# Fitting a minibinder to a BP74 N-terminal domain-containing protein

This site on a BP74 N-terminal domain-containing protein mixes hydrophobic side chains, acidic groups and an exposed strand edge. A binder has to cover the greasy parts without leaving charges or backbone groups stripped of water and short of partners. The structures here are modeled, so read every effect on binding as a prediction.

Target sequence: MDLYGRLTRDPTGCSTLRHRLAVFPTVLTASLILAYGYVSWQSPREVSGWLFTVDVNGERFKVLVKDPELAGVFRSMLRGERGGVVTGELRAGDGGFNKPWRWHLDPDTVHVADLTIELCDGMPSFVEAELEYWLNVVKRYCPWSGRVVAEEPWYDP

Starting 80-residue minibinder: QDALNLLGEYGEIDLPASEEQKQELGELLRKNRFRPGVGREERLEWHRRIAKVAEEAETDPDKFEELKELIEEMVRFFNQ

A model of the two together, with the target as the first chain:
């Protein structure tokens, strides 16, 4: 009986079996790392902007906001923490976000003012009913009684 | 129509008012309505009165209360 044998591994292939078992856990661990990285890589599509709903005395229209700072302003209005007049330049067509209206505010021109001259004040239905007048003469829409009431993420088509 | 063209370009006003005062003004503006039977000329007269005081309030914070009171008067008129 060899005293040196007390620390010797079992020669019956335990080391060989441990080697194959170690490879097995390593492959499983690598697979879990790759799966985790794959899932993390597949994050939801990046938000292209935010679509806010503005209520004007019971009539509603949508405003596309692409600037995060401006979206912060709209959220403050949504929470009732800020006043102001949503304003922007009118464009023909629904812009892909303002159905059923045949007009929209140009997202690049949207902002919030403390007060506007009432020239551009009105209901969404006023704009719709006299669309050529609004597009060609007034050219902007600034509903004094507009209230931000909803937000949703926007994804470019 | 022609009267709107005579008012010139669209204007925006930045007020030297506190955030609380601006929120108060926004609450007031949201009460505004459109009154059937009130002609364009009478609406334009309200616009002229408000525009004058609003332009003064851009540079004189003491005019904020006058502006607010005038808008309140207009809101009452259009809600009748």
């Amino acid at each position: 009986m060899d005293l040196y044998g007390r620390l010797t591994r079992d020669p019956t292939g335990c080391s060989t079996l441990r080697h194959r078992l170690a490879v097995f856990p390593t492959v499983l661990t690598a697979s879990l790392i790759l799966a985790y990285g794959y899932v993390s890589w597949q994050s939801p599509r990046e938000v292209s902007g935010w679509l806010f709903t503005v209520d004007v005395n019971g009539e509603r229209f949508k405003v596309l906001v692409k600037d995060p700072e401006l979206a912060g302003v709209f959220r403050s209005m949504l929470r009732g923490e800020r006043g102001g007049v949503v304003t922007g330049e009118l464009r023909a067509g629904d812009g892909g976000f303002n159905k059923p209206w045949r007009w929209h505010l140009d997202p690049d021109t949207v902002h919030v003012a403390d007060l506007t001259i009432e020239l551009c004040d009105g209901m969404p239905s006023f704009v719709e009913a006299e669309l050529e007048y609004w597009l060609n003469v007034v050219k902007r829409y600034c509903p004094w009684s507009g209230r931000v009431v909803a937000e949703e993420p926007w994804y470019d088509p | 129509q022609d009267a709107l063209n005579l008012l010139g370009e669209y204007g925006e006003i930045d007020l030297p008012a506190s955030e609380e005062q601006k929120q108060e003004l926004g609450e007031l503006l949201r009460k505004n309505r459109f009154r059937p039977g009130v002609g364009r000329e009478e609406r334009l007269e309200w616009h002229r009165r408000i525009a004058k005081v609003a332009e003064e309030a851009e540079t004189d914070p003491d005019k904020f209360e006058e502006l607010k009171e005038l808008i309140e008067e207009m809101v009452r008129f259009f809600n009748q």

Each round makes one substitution in the current lead, the best binder so far. A substitution is discarded unless it is said to carry forward.

## Round 1: glutamate in place of Ala3

Ala3, in the binder's first helix, has no stable target contact. The variant is predicted to associate about as readily as the current lead. Glutamate rests against target Leu119, which offers its charge no partner.

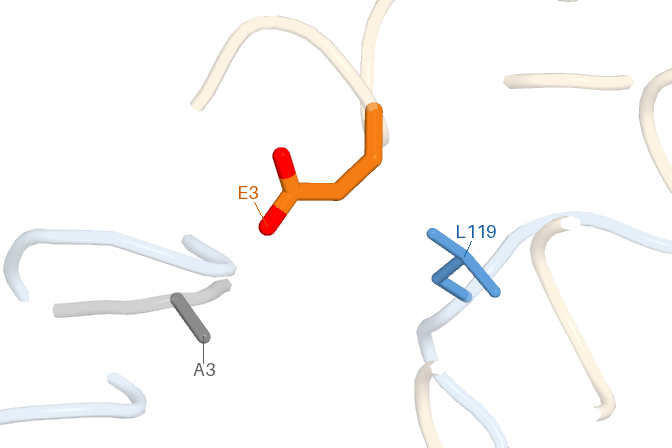
Glutamate in place of Ala3 near target Leu119, with the old side chain gray, the new one orange and target residues blue. Dashes in these pictures mark polar contacts in a single prediction; the text goes by what most predictions agree on, which may be fewer bonds.

## Round 2: methionine in place of Leu4

The binder's neighboring Leu4 also lacks a lasting contact. In the model, this variant seems to bind far more strongly than the current lead, and it carries forward. Methionine reaches target Val137, perhaps because its flexible, unbranched chain fits that hydrophobic spot. Elsewhere, binder Asn32 meets target Trp144, and binder Arg43 forms a salt bridge with target Asp121.

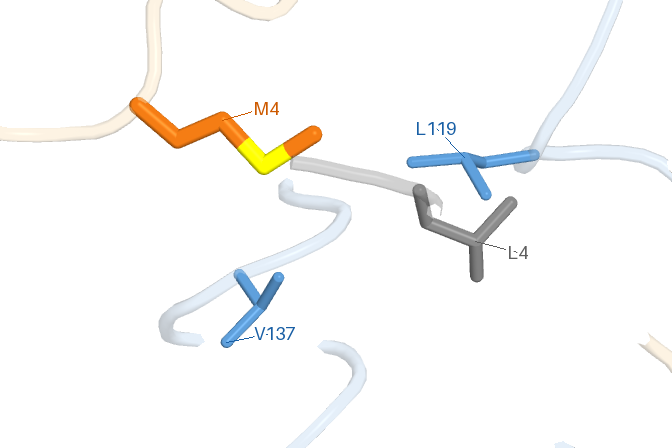
Methionine in place of Leu4, with target Leu119 and Val137.

## Round 3: lysine in place of Asn32

In a binder loop, Asn32 hydrogen-bonds to target Asn57 and Asp121 and touches Trp144. Lysine leaves predicted potency about unchanged. It forms salt bridges with target Glu118 and Asp121, but binder Arg40 loses its bridge to target Glu130, so gains and losses may cancel.

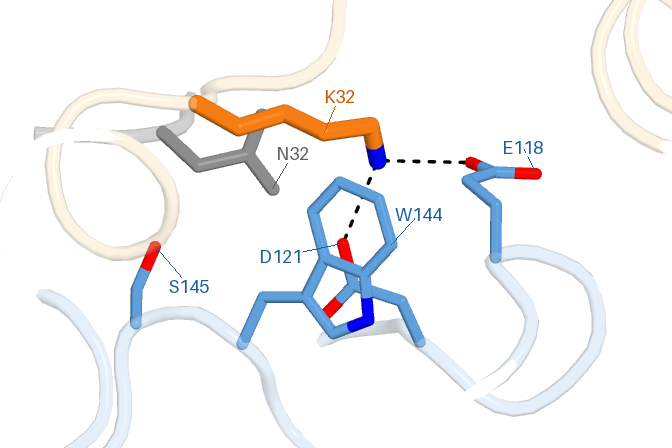
Lysine in place of Asn32, with target Glu118, Asp121, Trp144 and Ser145.

## Round 4: tyrosine in place of Phe78

Phe78, in the binder's fourth helix, makes no persistent target contact. Relative to the current lead, tyrosine strengthens the predicted association and carries forward alongside Met4. It has no steady contact either, so the effect is presumably indirect. Binder Gly8 gains a backbone hydrogen bond to target Glu118, and binder Ile13 and Arg43 meet target Leu115 and Phe126, respectively, although some loop contacts disappear.

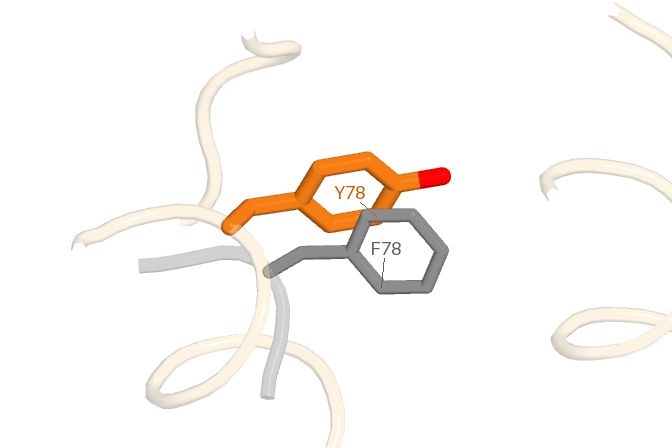
Tyrosine in place of Phe78, with no target residue close enough to draw.

## Round 5: glutamate in place of Met4

In the current lead, binder Met4 no longer holds a steady contact. The variant is predicted to associate far less readily. Glutamate only grazes target Val137, and charge probably suits this hydrophobic neighborhood poorly. Three contacts of the binder's first loop also vanish: Gly8 with target Glu118, and Tyr10 with target Thr87 and Thr116.

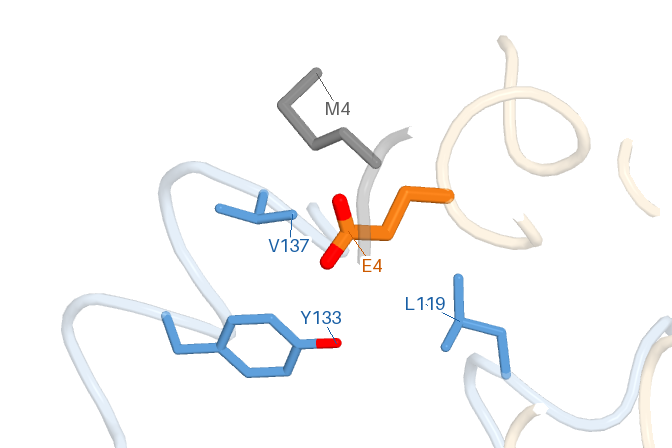
Glutamate in place of Met4, with target Leu119, Tyr133 and Val137.

## Round 6: arginine in place of Met74

Met74, in the binder's fourth helix, lies against target Trp144. Modeled binding appears far weaker with arginine. It keeps that contact and adds salt bridges to target Glu118 and Asp121, but the binder shifts and loses the three first-loop contacts. The new ion pairs may not repay the cost of burying charge.

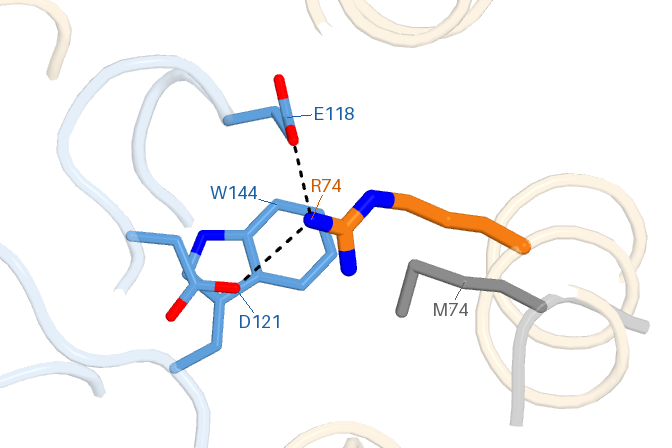
Arginine in place of Met74, with target Glu118, Asp121 and Trp144.

## Round 7: serine in place of Gly11

Gly11, in the binder's strand, pairs backbone to backbone with target Ile117. Serine renders the binder less potent in the prediction. The hydrogen bond survives, so the contacts do not explain the decline. The position may favor glycine's small size or backbone freedom.

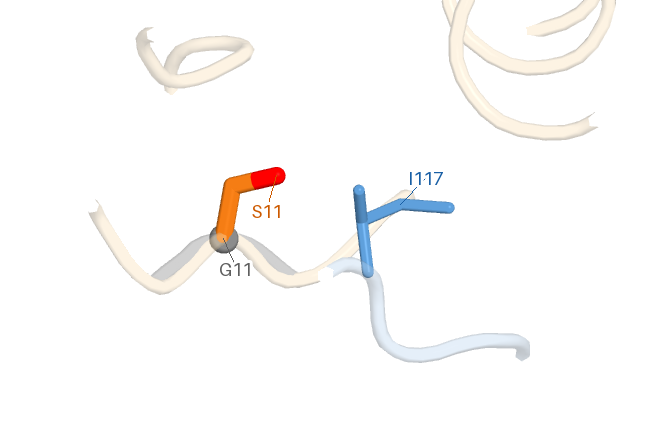
Serine in place of Gly11, with target Ile117.

## Round 8: lysine in place of Asn32, with Tyr78 present

Binder Asn32 now makes backbone hydrogen bonds with target Asn57 and Ser145. Relative to the current lead, lysine greatly weakens the computed association. The salt bridges of round 3 form again, but the binder moves and the first-loop contacts go. A substitution's effect evidently can depend on the surrounding sequence.

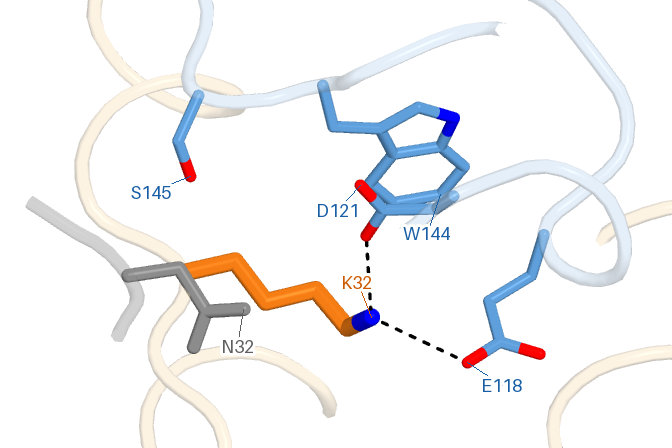
Lysine in place of Asn32, with target Glu118, Asp121, Trp144 and Ser145.

## Round 9: proline in place of Gly11

Binder Gly11 holds target Ile117 through backbone alone. The proline variant is expected to associate far less readily than the current lead. It retains a backbone bond and touches target Ile117 and Arg140, yet the first-loop contacts are lost. As with serine, added bulk or restricted backbone angles may be responsible.

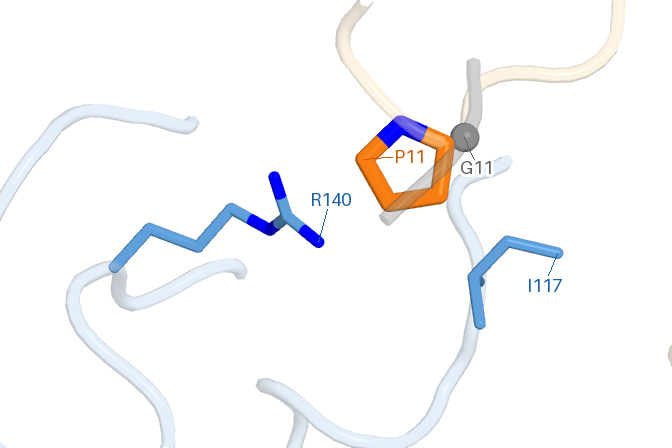
Proline in place of Gly11, with target Ile117 and Arg140.

## Round 10: glutamate in place of Ala3, with Met4 and Tyr78 present

Binder Ala3 now sits against target Tyr133. This time the modeled variant seems to bind far less strongly. Glutamate finds no stable partner, and the first-loop contacts disappear. Unlike in round 1, alanine has a contact to lose, which may explain the difference.

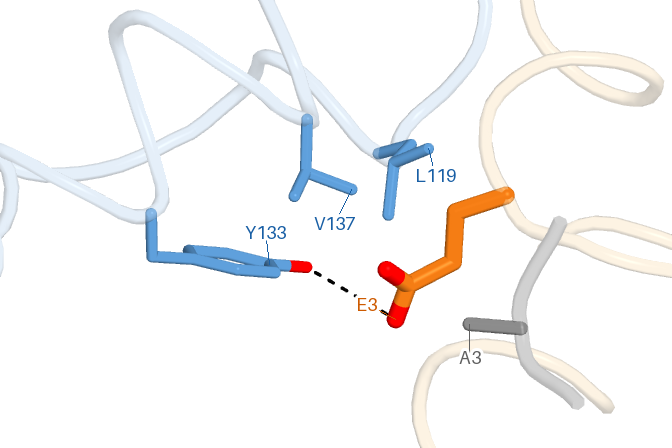
Glutamate in place of Ala3, with target Leu119, Tyr133 and Val137.

## Round 11: tyrosine in place of Ile13

Ile13, in the binder's strand, both pairs with the backbone of target Leu115 and nestles against that residue. Tyrosine makes the binder far less potent in the model. It adds contacts with target Asp114 and Ile117, but the binder repositions and sheds the first-loop contacts. The ring is probably too bulky for the original fit.

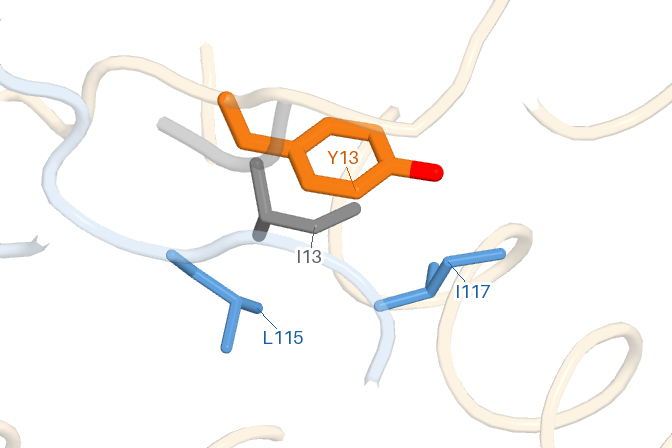
Tyrosine in place of Ile13, with target Leu115 and Ile117.

## Round 12: arginine in place of Gly8

Gly8 links the binder's first loop to target Glu118 through a backbone hydrogen bond. Compared with the current lead, arginine sharply weakens the predicted association. It merely brushes target Ile117, while binder Tyr10 loses target Thr87, Thr116 and Cys120. The loop may need a turn that glycine makes easily.

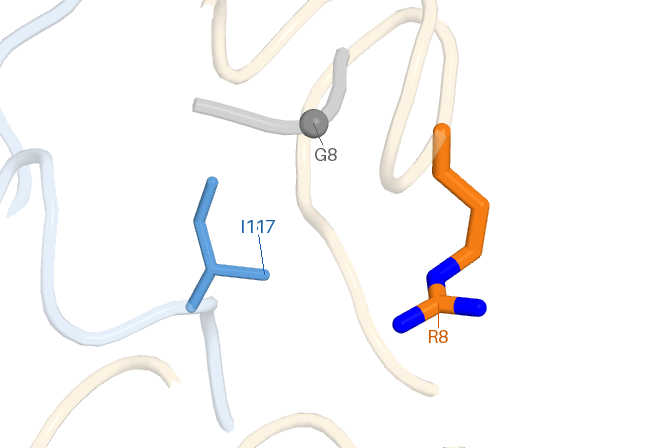
Arginine in place of Gly8, with target Ile117.

## Round 13: phenylalanine in place of Ala3

Binder Ala3 offers target Tyr133 just a methyl side chain. The variant is predicted to associate much less readily. Phenylalanine settles on nothing, and the first-loop contacts break, suggesting that extra hydrophobic surface cannot replace a close fit.

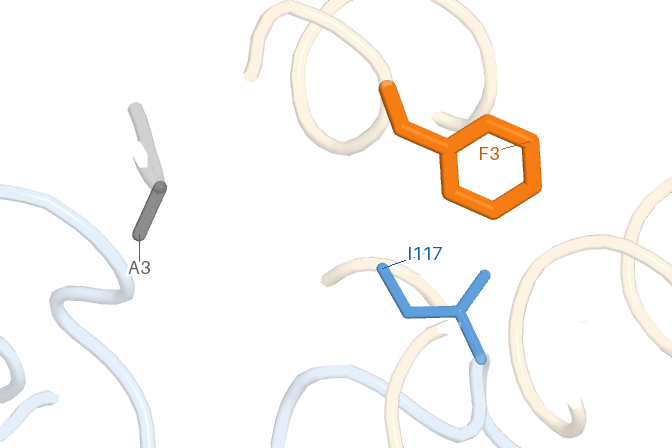
Phenylalanine in place of Ala3, with target Ile117.

## Round 14: isoleucine in place of Leu29

Leu29, in the binder's second helix, touches target Trp144 and makes a backbone hydrogen bond to target Ser145. The variant appears to bind far more weakly in the model. Isoleucine contacts target Leu115 and Trp144, but the binder shifts, losing that bond and the first-loop contacts. Branching nearer the backbone may disturb the packing.

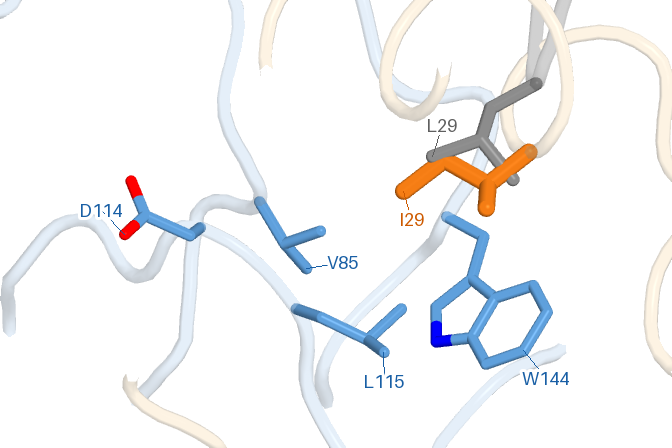
Isoleucine in place of Leu29, with target Val85, Asp114, Leu115 and Trp144.

## Round 15: tyrosine in place of Ala3

Binder Ala3 leans on target Tyr133. Tyrosine leaves the binder with far lower predicted potency. Its ring meets target Leu119 instead, and the first-loop contacts are lost. Like phenylalanine, it may be too large for alanine's niche.

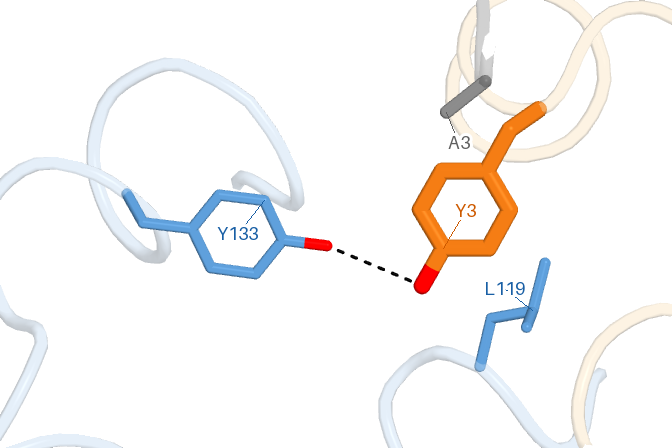
Tyrosine in place of Ala3, with target Leu119 and Tyr133.

## Round 16: asparagine in place of Leu29

Binder Leu29 engages target Trp144 and Ser145. Relative to the current lead, asparagine greatly weakens the modeled association. Both local contacts persist, though the first-loop contacts do not. Together with round 14, this suggests that leucine's shape and hydrophobicity both matter.

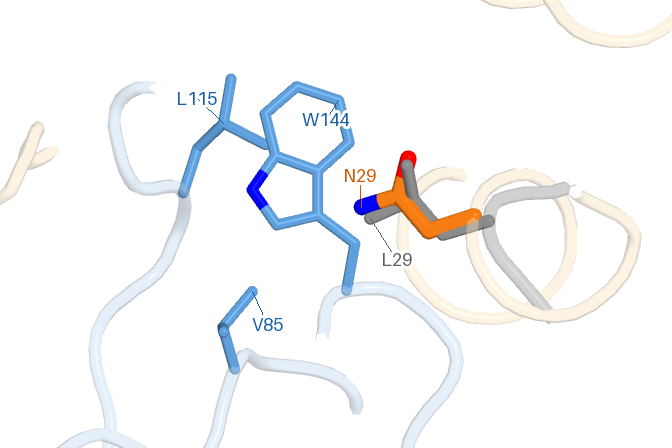
Asparagine in place of Leu29, with target Val85, Leu115 and Trp144.

## Round 17: valine in place of Leu15

Leu15, in the loop after the binder's strand, touches target Asp114 and makes a backbone hydrogen bond to it. The variant is expected to associate far less readily. Valine contacts target Leu115 instead, as the binder moves and gives up the first-loop contacts. Its shorter chain may seat this segment differently.

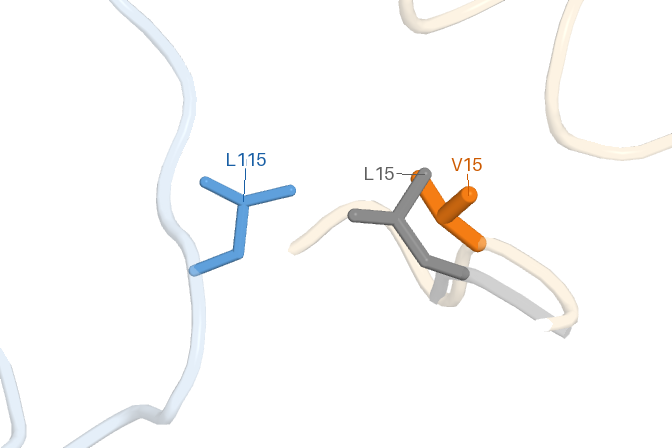
Valine in place of Leu15, with target Leu115.

## Round 18: glycine in place of Ala3

This substitution removes the methyl group from binder Ala3, which touches target Tyr133. Computed binding seems far weaker than the current lead's. Glycine holds no steady contact, the binder shifts and the first-loop contacts vanish. Lost packing and a floppier helix are both plausible causes.

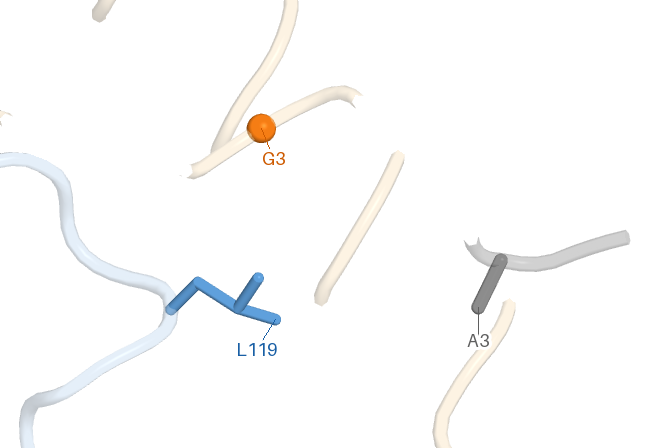
Glycine in place of Ala3, with target Leu119.

## Round 19: lysine in place of Met74

Binder Met74 gives target Trp144 a nonpolar neighbor. Lysine is predicted to render the binder far less potent. It trades that contact for a salt bridge with target Glu118, and the displaced binder loses the first-loop contacts. As with arginine, the target's acids may draw the positive charge into a poorer arrangement.

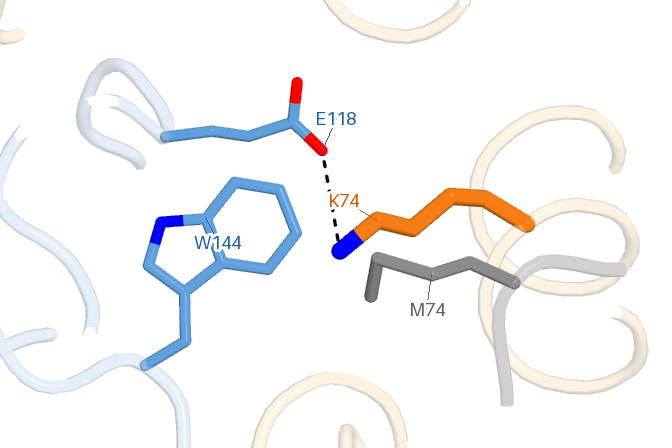
Lysine in place of Met74, with target Glu118 and Trp144.

## The resulting design

The best design carries methionine in place of Leu4 and tyrosine in place of Phe78. It is predicted to bind far better than the start, with a confidently modeled interface.

Final sequence: QDAMNLLGEYGEIDLPASEEQKQELGELLRKNRFRPGVGREERLEWHRRIAKVAEEAETDPDKFEELKELIEEMVRFYNQ

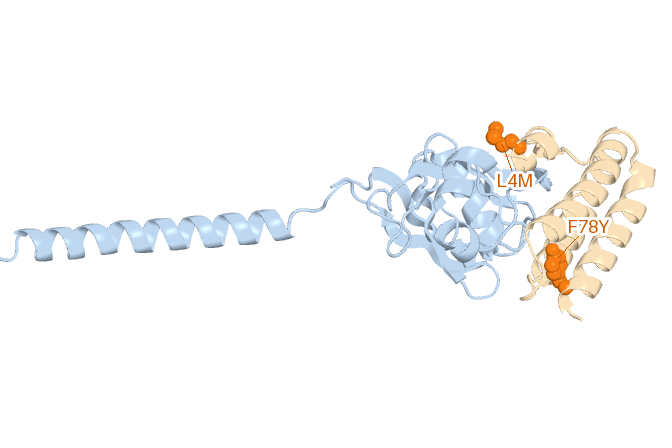
The final complex, with the target pale blue, the binder pale orange and binder Met4 and Tyr78 as orange spheres.

## What this target wants from a binder

The predictions favor a binder strand paired with target Leu115 and Ile117, with glycine at binder position 11, isoleucine at 13 and leucine just beyond at 15. Ahead of the strand, they favor binder Gly8 bonding to target Glu118 and binder Tyr10 engaging target Thr87 and Thr116. These contacts disappear in every large decline, even after distant substitutions, so they may mark the overall fit rather than cause each result.

Target Trp144 is best served by nonpolar binder residues, Leu29 and Met74. Near target Tyr133 and Val137, the models prefer a small alanine at binder position 3 and a flexible, uncharged methionine at 4. Binder Tyr78 helps for no reason visible in its own contacts. Binder Lys22, Phe34, Arg40 and His47 also line the interface but remain untested.

The predictions argue against replacing either interface glycine, enlarging or reshaping closely fitted side chains, and adding positive charge at binder positions 32 or 74, where new salt bridges bring no computed gain.